# Fitting an antibody Fv to a Lactobacillus rhodanese domain

The site on this target, a rhodanese domain-containing protein from Lactobacillus, posed a mixed chemical problem. Hydrophobic side chains lay beside charged and polar ones, which are costly to bury without a partner.

Target sequence: MHKISTKTLKKILLDNPNIHLIDVRTPIEFAFGHVPESINFPVEEINQFNFPKDDKYYFICHAGSRAKHACNQLQKRGYTNITHVTDGFSSWNGEVESGF

Starting Fv: VH: DVQLQESGPSLVKPSQTLSLTCSVTGDSITEDLWSWIRKFPGNRLEYMGYVFYTGKAYYNPSLKSRISITRDTSKNQYYLDLNSVTTEDTATYYCANGVGEYWGQGTLVTVSA VL: DIVLTQSPATLSVTPGNSVSLSCRASQSVGLMLHWYQQKSHESPRLLIKYVDKLESGIPSRFRGRGRGTRFRLSINSVETEDFGMYFCQQDRTIPPTFGGGTKLEIK

Structure prediction before any mutation:
């Protein structure tokens, strides 16, 4: 499992805005503000995550702990290209989108 | 160890603004979502809105033009303002944290001429 | 808005017996469904979050199950302190909404 900061995530998004960024916060948290083009998939429902296993995924939450849990769960299920955004949305200073 | 306490008037006249304060002790209000919820006569609960840990607020669309939720992080308090009240706004008002682990004791506000 | 319909409205039970309370959502809320208890003159108390996660300090006789649109709260061997109102609440969509409640009372 790879680890990055929100600073590094911001640079990656400038280079490739089409990455798979998964926000594991609650739907309410997501609706209030999230990284543009991220997908909400609450950590409580992570067992239902069935996206292709060979793609690259980045996981973000509020402060890092929920995303770490999601990454660990998916690693056990055979996902091999997983990146944990360790400092979370609380440290995000880039563009913010609201809504679902 | 976290405690919430509502304060404000128990009686408000129609057309006035209802203003309540929630004082939080035992945790910083910058680290959670903080909400206002009300219970009408007849046991109906309504989620009024909350303030996000960034300071942005969400309001139930049914209240959007009348409601304001703000906070003062230096006092560890957050606030409800509900404008243009009617007798239909008579309810017990609660403050609570986001997932509802901690609630204030509630304050009954009666709107009556 | 997602409407949560609780049934029955009132449930009378003799202490020691078991009960099951129903909550139905007008559209899927996934696992974003929570249960509260409210006794007379008290604030609501979170019992169960995310369908089946028992809150700290809540007795194991309380159990939640369900997903999507159909949810149940079970109480094994009801005790006298269990009487009061029970509400389900969803936060899958905005606004969060509560059910109309089930009153659990002594038979």
């Amino acid at each position: 499992m790879h680890k990055i900061s929100t600073k590094t995530l911001k640079k990656i998004l400038l280079d490739n805005p089409n990455i798979h960024l998964i926000d594991v916060r609650t739907p309410i948290e997501f609706a209030f503000g999230h990284v543009p083009e991220s997908i909400n998939f609450p950590v409580e429902e992570i067992n239902q995550f069935n996206f292709p296993k060979d793609d690259k995924y980045y996981f973000i939450c509020h402060a890092g702990s929920r995303a770490k849990h999601a990454c660990n769960q998916l690693q056990k299920r055979g996902y091999t290209n997983i990146t944990h955004v360790t400092d979370g949305f609380s440290s995000w200073n880039g563009e913010v989108e609201s809504g679902f | 160890d976290v405690q919430l306490q509502e304060s404000g008037p128990s009686l408000v006249k129609p057309s006035q603004t209802l203003s309540l304060t929630c004082s939080v002790t035992g945790d910083s209000i910058t680290e959670d979502l903080w909400s206002w919820i009300r219970k009408f006569p007849g046991n109906r609960l309504e989620y009024m809105g909350y303030v996000f840990y960034t300071g942005k607020a969400y309001y139930n669309p049914s209240l959007k033009s009348r409601i304001s939720i703000t906070r003062d992080t230096s006092k560890n308090q957050y606030y409800l303002d509900l404008n243009s009240v009617t007798t239909e706004d008579t309810a017990t008002y609660y403050c609570a944290n986001g997932v509802g682990e901690y609630w204030g004791q509630g304050t009954l506000v009666t709107v009556s001429a | 808005d997602i409407v949560l319909t609780q049934s029955p409205a009132t449930l009378s039970v003799t202490p020691g017996n078991s009960v099951s309370l129903s909550c139905r959502a007008s559209q899927s809320v996934g696992l974003m469904l929570h249960w509260y208890q409210q006794k007379s003159h008290e604030s609501p108390r979170l019992l169960i979050k995310y369908v089946d996660k028992l809150e700290s300090g809540i007795p194991s006789r309380f159990r939640g199950r369900g997903r999507g649109t159909r949810f149940r709260l079970s109480i094994n061997s009801v005790e006298t302190e269990d009487f009061g109102m029970y509400f389900c609440q969803q936060d899958r969509t905005i606004p969060p909404t509560f059910g109309g409640g089930t009153k659990l009372e002594i038979k």

The structures and binding effects described here, however plausible, were computed and not measured. Binder residues carry H: or L: for the heavy or light chain, and target residues have no prefix. Numbering runs sequentially along each chain and follows no antibody scheme.

## The CDR-H2 and CDR-L3 loops

The starting Fv, the first working design, could not be placed reliably on the target, so its contacts were unknown. Trial 1 removed a hydroxyl from CDR-H2 with H:Y53F. This variant was predicted to be a weaker binder. It also lacked a reliable pose, leaving the loss unexplained.

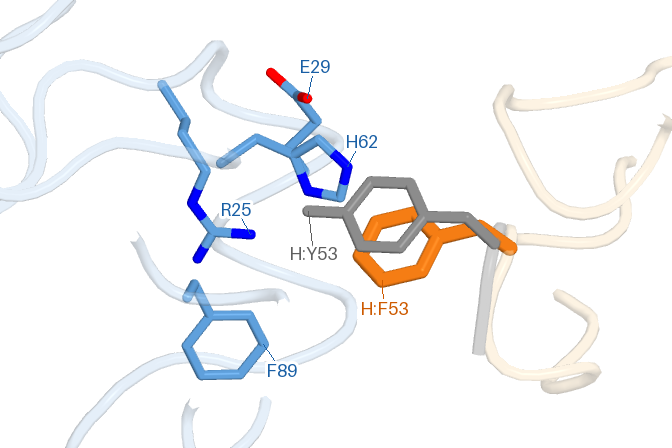
H:Y53F (old side chain gray, new orange) with target Arg25, Glu29, His62 and Phe89 in blue. Only one of the repeated predictions is pictured each time, with dashes for its possible hydrogen bonds; some don't hold up in repeat predictions, and the text doesn't count them.

Trial 2 exchanged the neighboring ring for a branched chain, H:F52I. Grafting it onto the working design loosened its modelled grip. No dependable contacts emerged to show why.

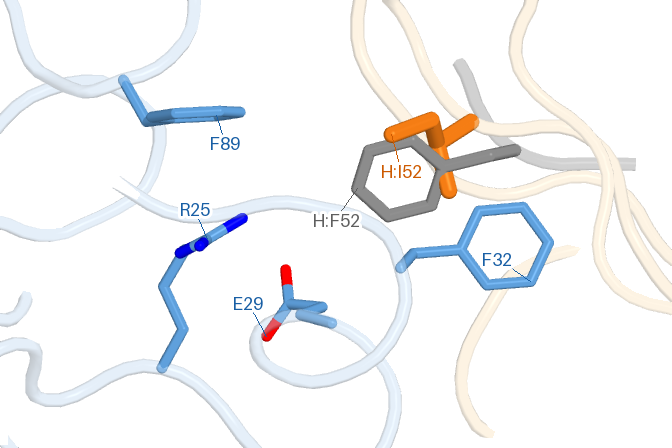
H:F52I with target Arg25, Glu29, Phe32 and Phe89.

Trial 3 removed a positive charge from CDR-L3. With L:R92I, the Fv was predicted to bind less tightly. Its placement again remained uncertain.

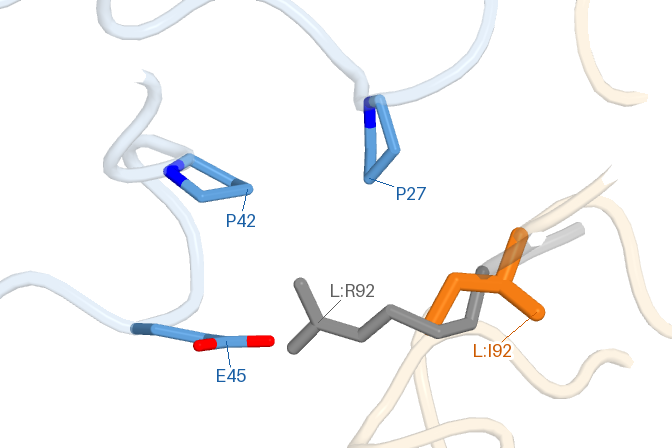
L:R92I with target Pro27, Pro42 and Glu45.

Trial 4 combined H:F52Y and H:Y53R with L:L33F in CDR-L1 and L:I94L in CDR-L3. This variant was predicted to be a far stronger binder and became the working design. In the now defined pose, H:Tyr52 lay against Phe32, while H:Arg53 formed a salt bridge with Glu29 and both packed against and hydrogen-bonded to His62. L:Leu94 met Ile28 and Phe100, and L:Phe33 made no consistent contact. Pairing hydrophobic burial with polar bonds probably helped, though no single mutation could be credited.

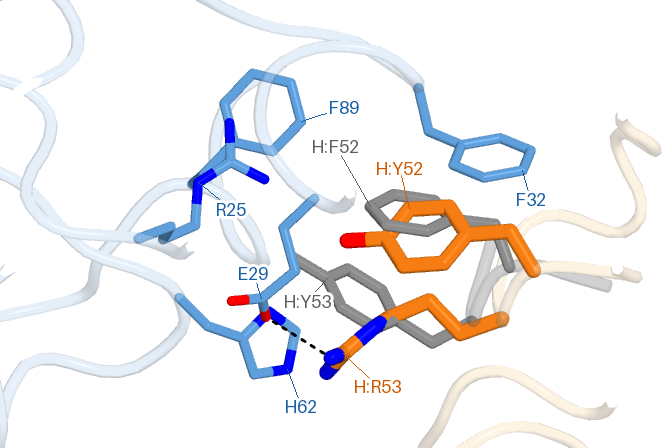
H:Y53R and H:F52Y with target Arg25, Glu29, Phe32 and His62.

## The Phe32 and Phe100 patch

Trial 5 paired H:Y58W with L:L31V. H:Tyr58 had rested on Phe32 and Phe100, and L:Leu31 had touched Glu45 and made a backbone hydrogen bond to it. Grafting on both mutations improved the computed grip, and they were carried forward. H:Trp58 covered the same phenylalanines, perhaps more fully. L:Val31 kept the Glu45 interactions and also reached Glu44, although L:Asp91 lost its packing against Ile28.

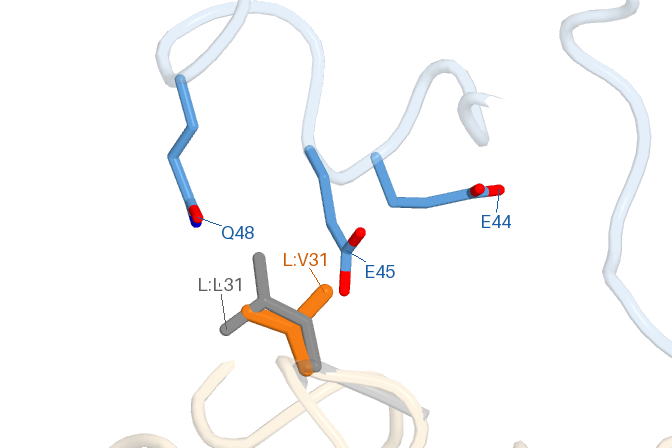
L:L31V with target Glu44, Glu45 and Gln48.

Trial 6 changed only the ring lying on Phe32 and Phe100. With H:W58Y, the Fv was expected to bind less tightly. Tyrosine retained both partners, and H:Tyr50 gained contact with Ile28. The reversal isolated a benefit of tryptophan, probably its broader surface over the aromatic patch.

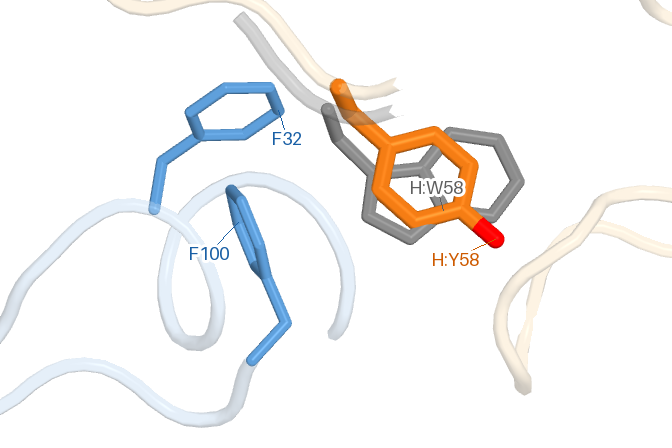
H:W58Y with target Phe32 and Phe100.

Trial 7 introduced H:K56Y and L:G30N. H:Lys56 had lain along Phe32 and Phe100 and hydrogen-bonded to Ser98, whereas L:Gly30 only grazed Glu45. The variant was predicted to be a much weaker binder. No reliable pose remained. Either lysine's flexible reach or glycine's backbone freedom may have been needed.

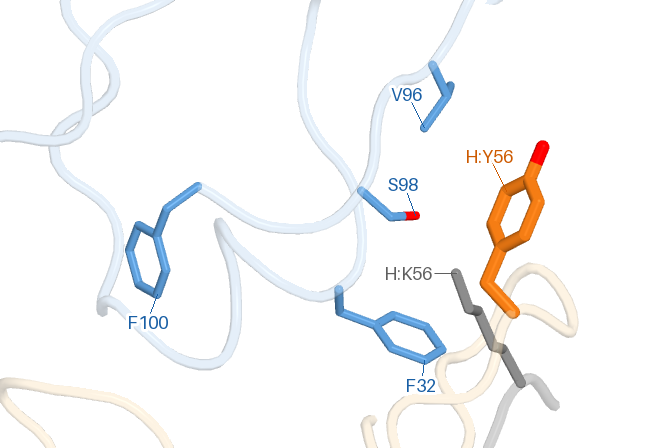
H:K56Y with target Phe32, Val96, Ser98 and Phe100.

Trial 8 coupled H:K56Y with L:L94P, replacing the leucine on Ile28 and Phe100. Grafting this pair onto the working design greatly loosened its predicted grip. The placement again became uncertain. Suspicion fell on the shared H:Tyr56, but it was never tested alone, and proline could also have distorted CDR-L3.

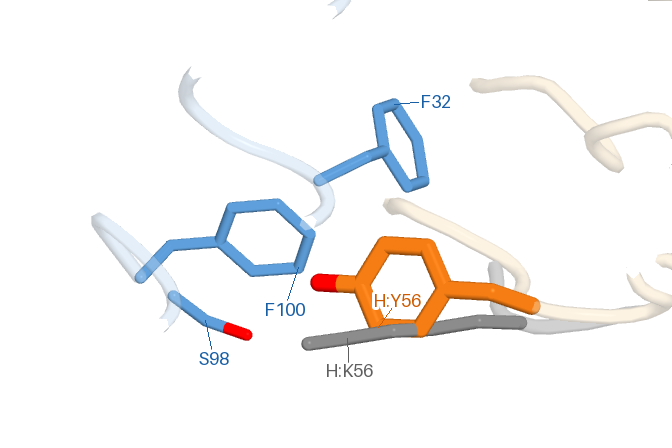
H:K56Y, overlaid on the earlier design's pose, with target Phe32, Ser98 and Phe100.

## The light chain and the acidic edge

Trial 9 made L:G30E, L:D91S, L:R92Y and L:L94E. L:Gly30 had brushed Glu45, and L:Asp91 had brushed Pro27 and Ile28. L:Arg92 had formed a salt bridge with Glu45, while L:Leu94 covered Ile28 and Phe100. With these mutations, the Fv was predicted to bind far less tightly. It adopted a different pose, with L:Glu30 hydrogen-bonded to His62, L:Tyr92 grazing that residue, L:Ser91 on Phe32 and L:Glu94 on Thr26. Removing the salt bridge and putting charge at a hydrophobic contact plausibly disfavored the earlier arrangement.

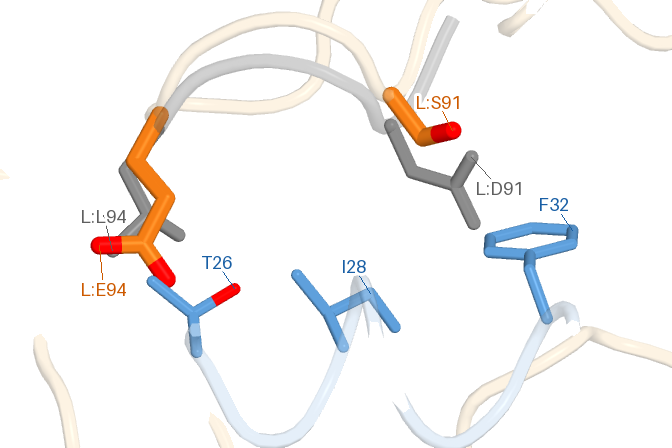
L:L94E and L:D91S with target Thr26, Ile28 and Phe32, the earlier binder overlaid on the variant's pose.

Trial 10 altered CDR-L1 with L:V31R and L:M32N. L:Val31 had contacted Glu44 and Glu45, and L:Met32 had nestled against Pro27, Pro42 and Glu45. The variant was computed to be a far weaker binder. The pose shifted, leaving L:Arg31 without a stable partner and L:Asn32 hydrogen-bonded to Glu29. Nonpolar fit may have mattered more here than an added charge opposite the glutamates.

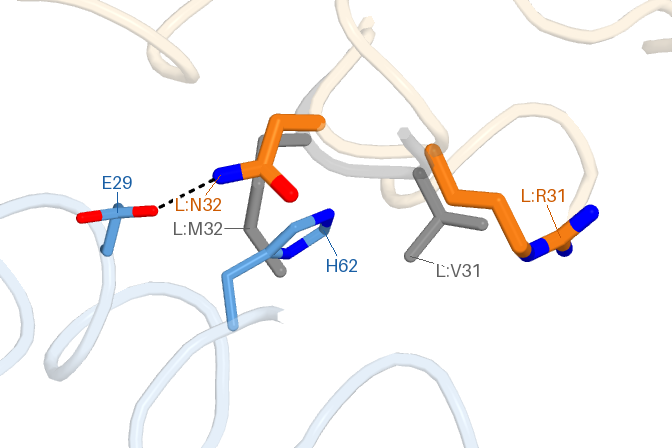
L:M32N and L:V31R with target Glu29 and His62, the earlier binder overlaid on the variant's pose.

## The heavy chain around Glu29 and Phe32

Trial 11 combined H:L33F, H:Y50R, H:Y52R and L:L94V. The original heavy-chain residues had all touched Phe32. H:Leu33, in CDR-H1, had also met Ile28, and L:Leu94 had met Ile28 and Phe100. Grafting on this set sharply loosened the modelled grip. The Fv could no longer be placed reliably, possibly because the arginines brought charge into the hydrophobic surroundings of Phe32.

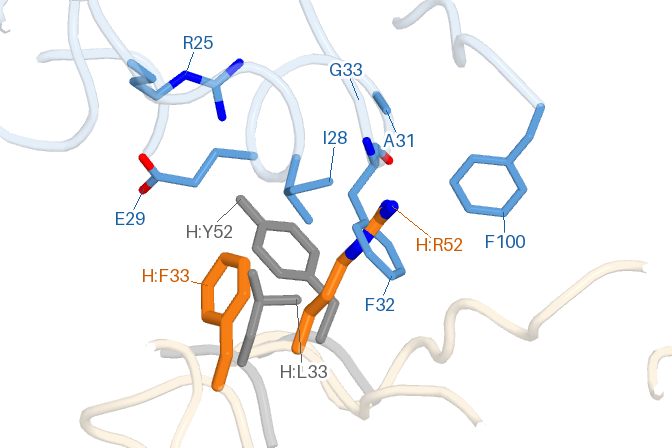
H:Y52R and H:L33F, overlaid on the earlier design's pose, with target Arg25, Ile28, Glu29 and Phe32.

Trial 12 introduced H:Y50I and H:A57I. H:Tyr50 had leaned on Phe32, and H:Ala57 had only skimmed Phe32 and Phe100. With both mutations, the Fv was predicted to bind more tightly, and it became the working design. The isoleucines kept those same contacts, while H:Leu33 lost Ile28 and H:Lys56 lost its bond to Ser98. The contacts did not explain the gain.

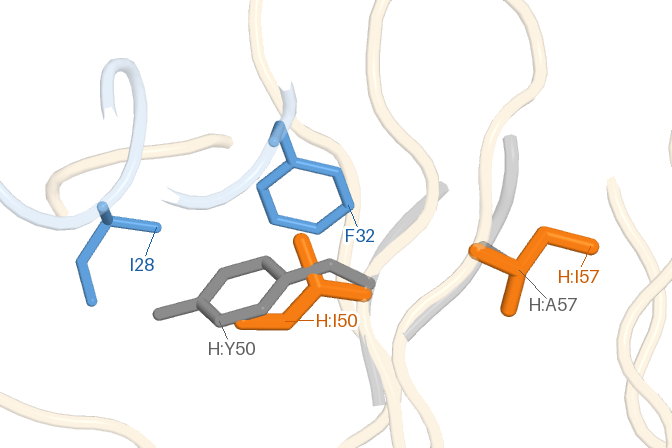
H:Y50I and H:A57I with target Ile28 and Phe32.

Trial 13 tested H:Y52L, replacing a tyrosine that lay on Phe32 and by now also hydrogen-bonded to Arg25. The variant was predicted to be a much weaker binder. It had no dependable pose, probably because leucine supplied neither the flat ring nor the hydroxyl.

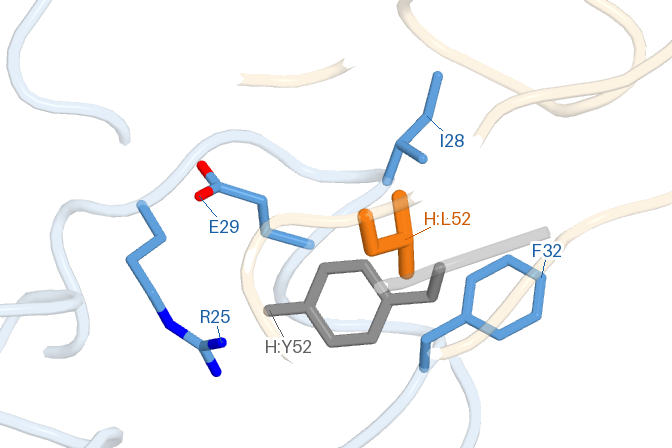
H:Y52L with target Arg25, Ile28, Glu29 and Phe32.

Trial 14 restored a starting residue with H:R53Y. The arginine still touched and hydrogen-bonded to His62, but no longer bridged to Glu29. Grafting tyrosine onto the working design improved its predicted grip, and the mutation was kept. H:Tyr53 hydrogen-bonded to Glu29 and packed against Glu29 and His62. H:Leu33 moved from Phe32 to Glu29, and H:Lys56 gained a hydrogen bond to the Phe32 backbone. A hydroxyl-bearing ring seemed to suit this spot, consistent with the result for phenylalanine in trial 1.

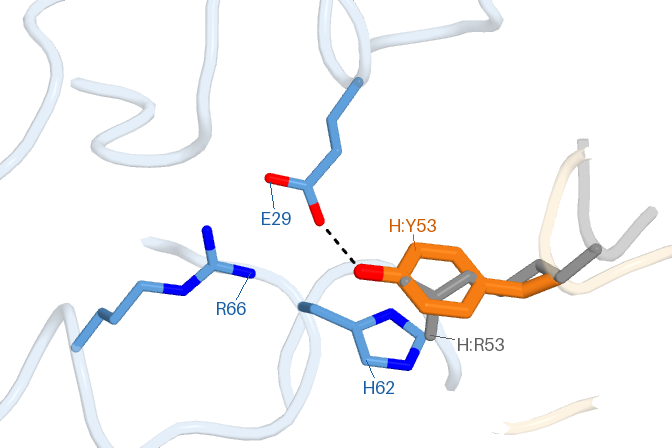
H:R53Y with target Glu29, His62 and Arg66.

Trial 15 made the reversions H:I50Y, H:Y52F, H:W58Y and L:V31L. The outgoing heavy-chain residues had surrounded Phe32, with H:Tyr52 also bonded to Arg25 and H:Trp58 on Phe100. L:Val31 had met Glu44 and Glu45. With these mutations, the Fv was expected to bind less tightly. Packing on Phe32 persisted, H:Phe52 touched Glu29, and H:Tyr53 took over the Arg25 bond. However, L:Leu31 missed Glu44 and H:Lys56 lost its bond to the Phe32 backbone. Those losses and the smaller ring of H:Tyr58 may have contributed.

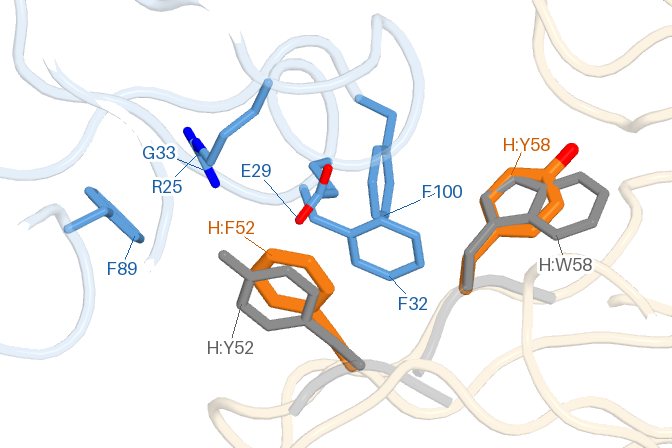
H:Y52F and H:W58Y with target Arg25, Glu29, Phe32 and Phe100.

Trial 16 repeated H:I50Y, H:Y52F and L:V31L at those same contacts and added L:P96S, where proline had no consistent target partner. This variant was predicted to be a far weaker binder than the working design. Contacts changed much as in trial 15, while L:Ser96 grazed Ile28 and L:Leu94 reached Phe32. The larger loss despite retaining H:Trp58 suggested that proline supported the shape of CDR-L3, although that mutation was not isolated.

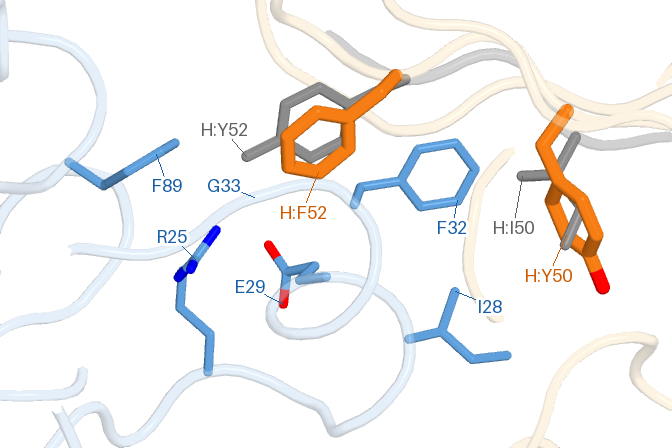
H:Y52F and H:I50Y with target Arg25, Ile28, Glu29 and Phe32.

## The whole interface

The best design came from trial 14 and was predicted to bind far more strongly than the start, with a confidently modelled interface. It carried H:Y50I, H:F52Y, H:A57I, H:Y58W, L:L31V, L:L33F and L:I94L.

Final Fv: VH: DVQLQESGPSLVKPSQTLSLTCSVTGDSITEDLWSWIRKFPGNRLEYMGIVYYTGKIWYNPSLKSRISITRDTSKNQYYLDLNSVTTEDTATYYCANGVGEYWGQGTLVTVSA VL: DIVLTQSPATLSVTPGNSVSLSCRASQSVGVMFHWYQQKSHESPRLLIKYVDKLESGIPSRFRGRGRGTRFRLSINSVETEDFGMYFCQQDRTLPPTFGGGTKLEIK

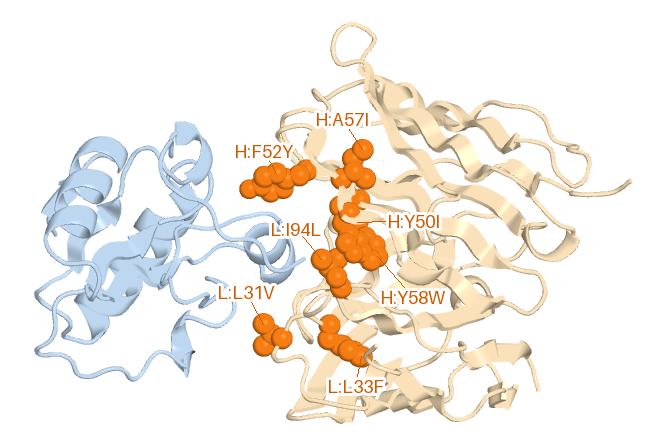
The final complex, with the target pale blue, the binder pale orange and side chains that differ from the start as orange spheres.

The predictions favored a hydrophobic cover over Phe32, Phe100 and Ile28, formed by H:Ile50, H:Tyr52, the long chain of H:Lys56, H:Trp58 and L:Leu94. Single mutations gave the clearest support to the broad ring of H:Trp58 and to H:Tyr52 and H:Tyr53, which combined packing with hydrogen bonds to Arg25 and Glu29, respectively. At the acidic edge, the favored design used compact L:Val31 and aromatic L:Tyr50 against Glu44, nonpolar L:Met32 against Pro27 and Pro42, and positive L:Arg92 opposite Glu45.

The predictions disfavored aliphatic replacements for H:Tyr52. On the less certain evidence of combined mutations, they also argued against new charges on the hydrophobic patch, polar replacements for L:Val31 and L:Met32, tyrosine in place of H:Lys56, and removal of L:Pro96.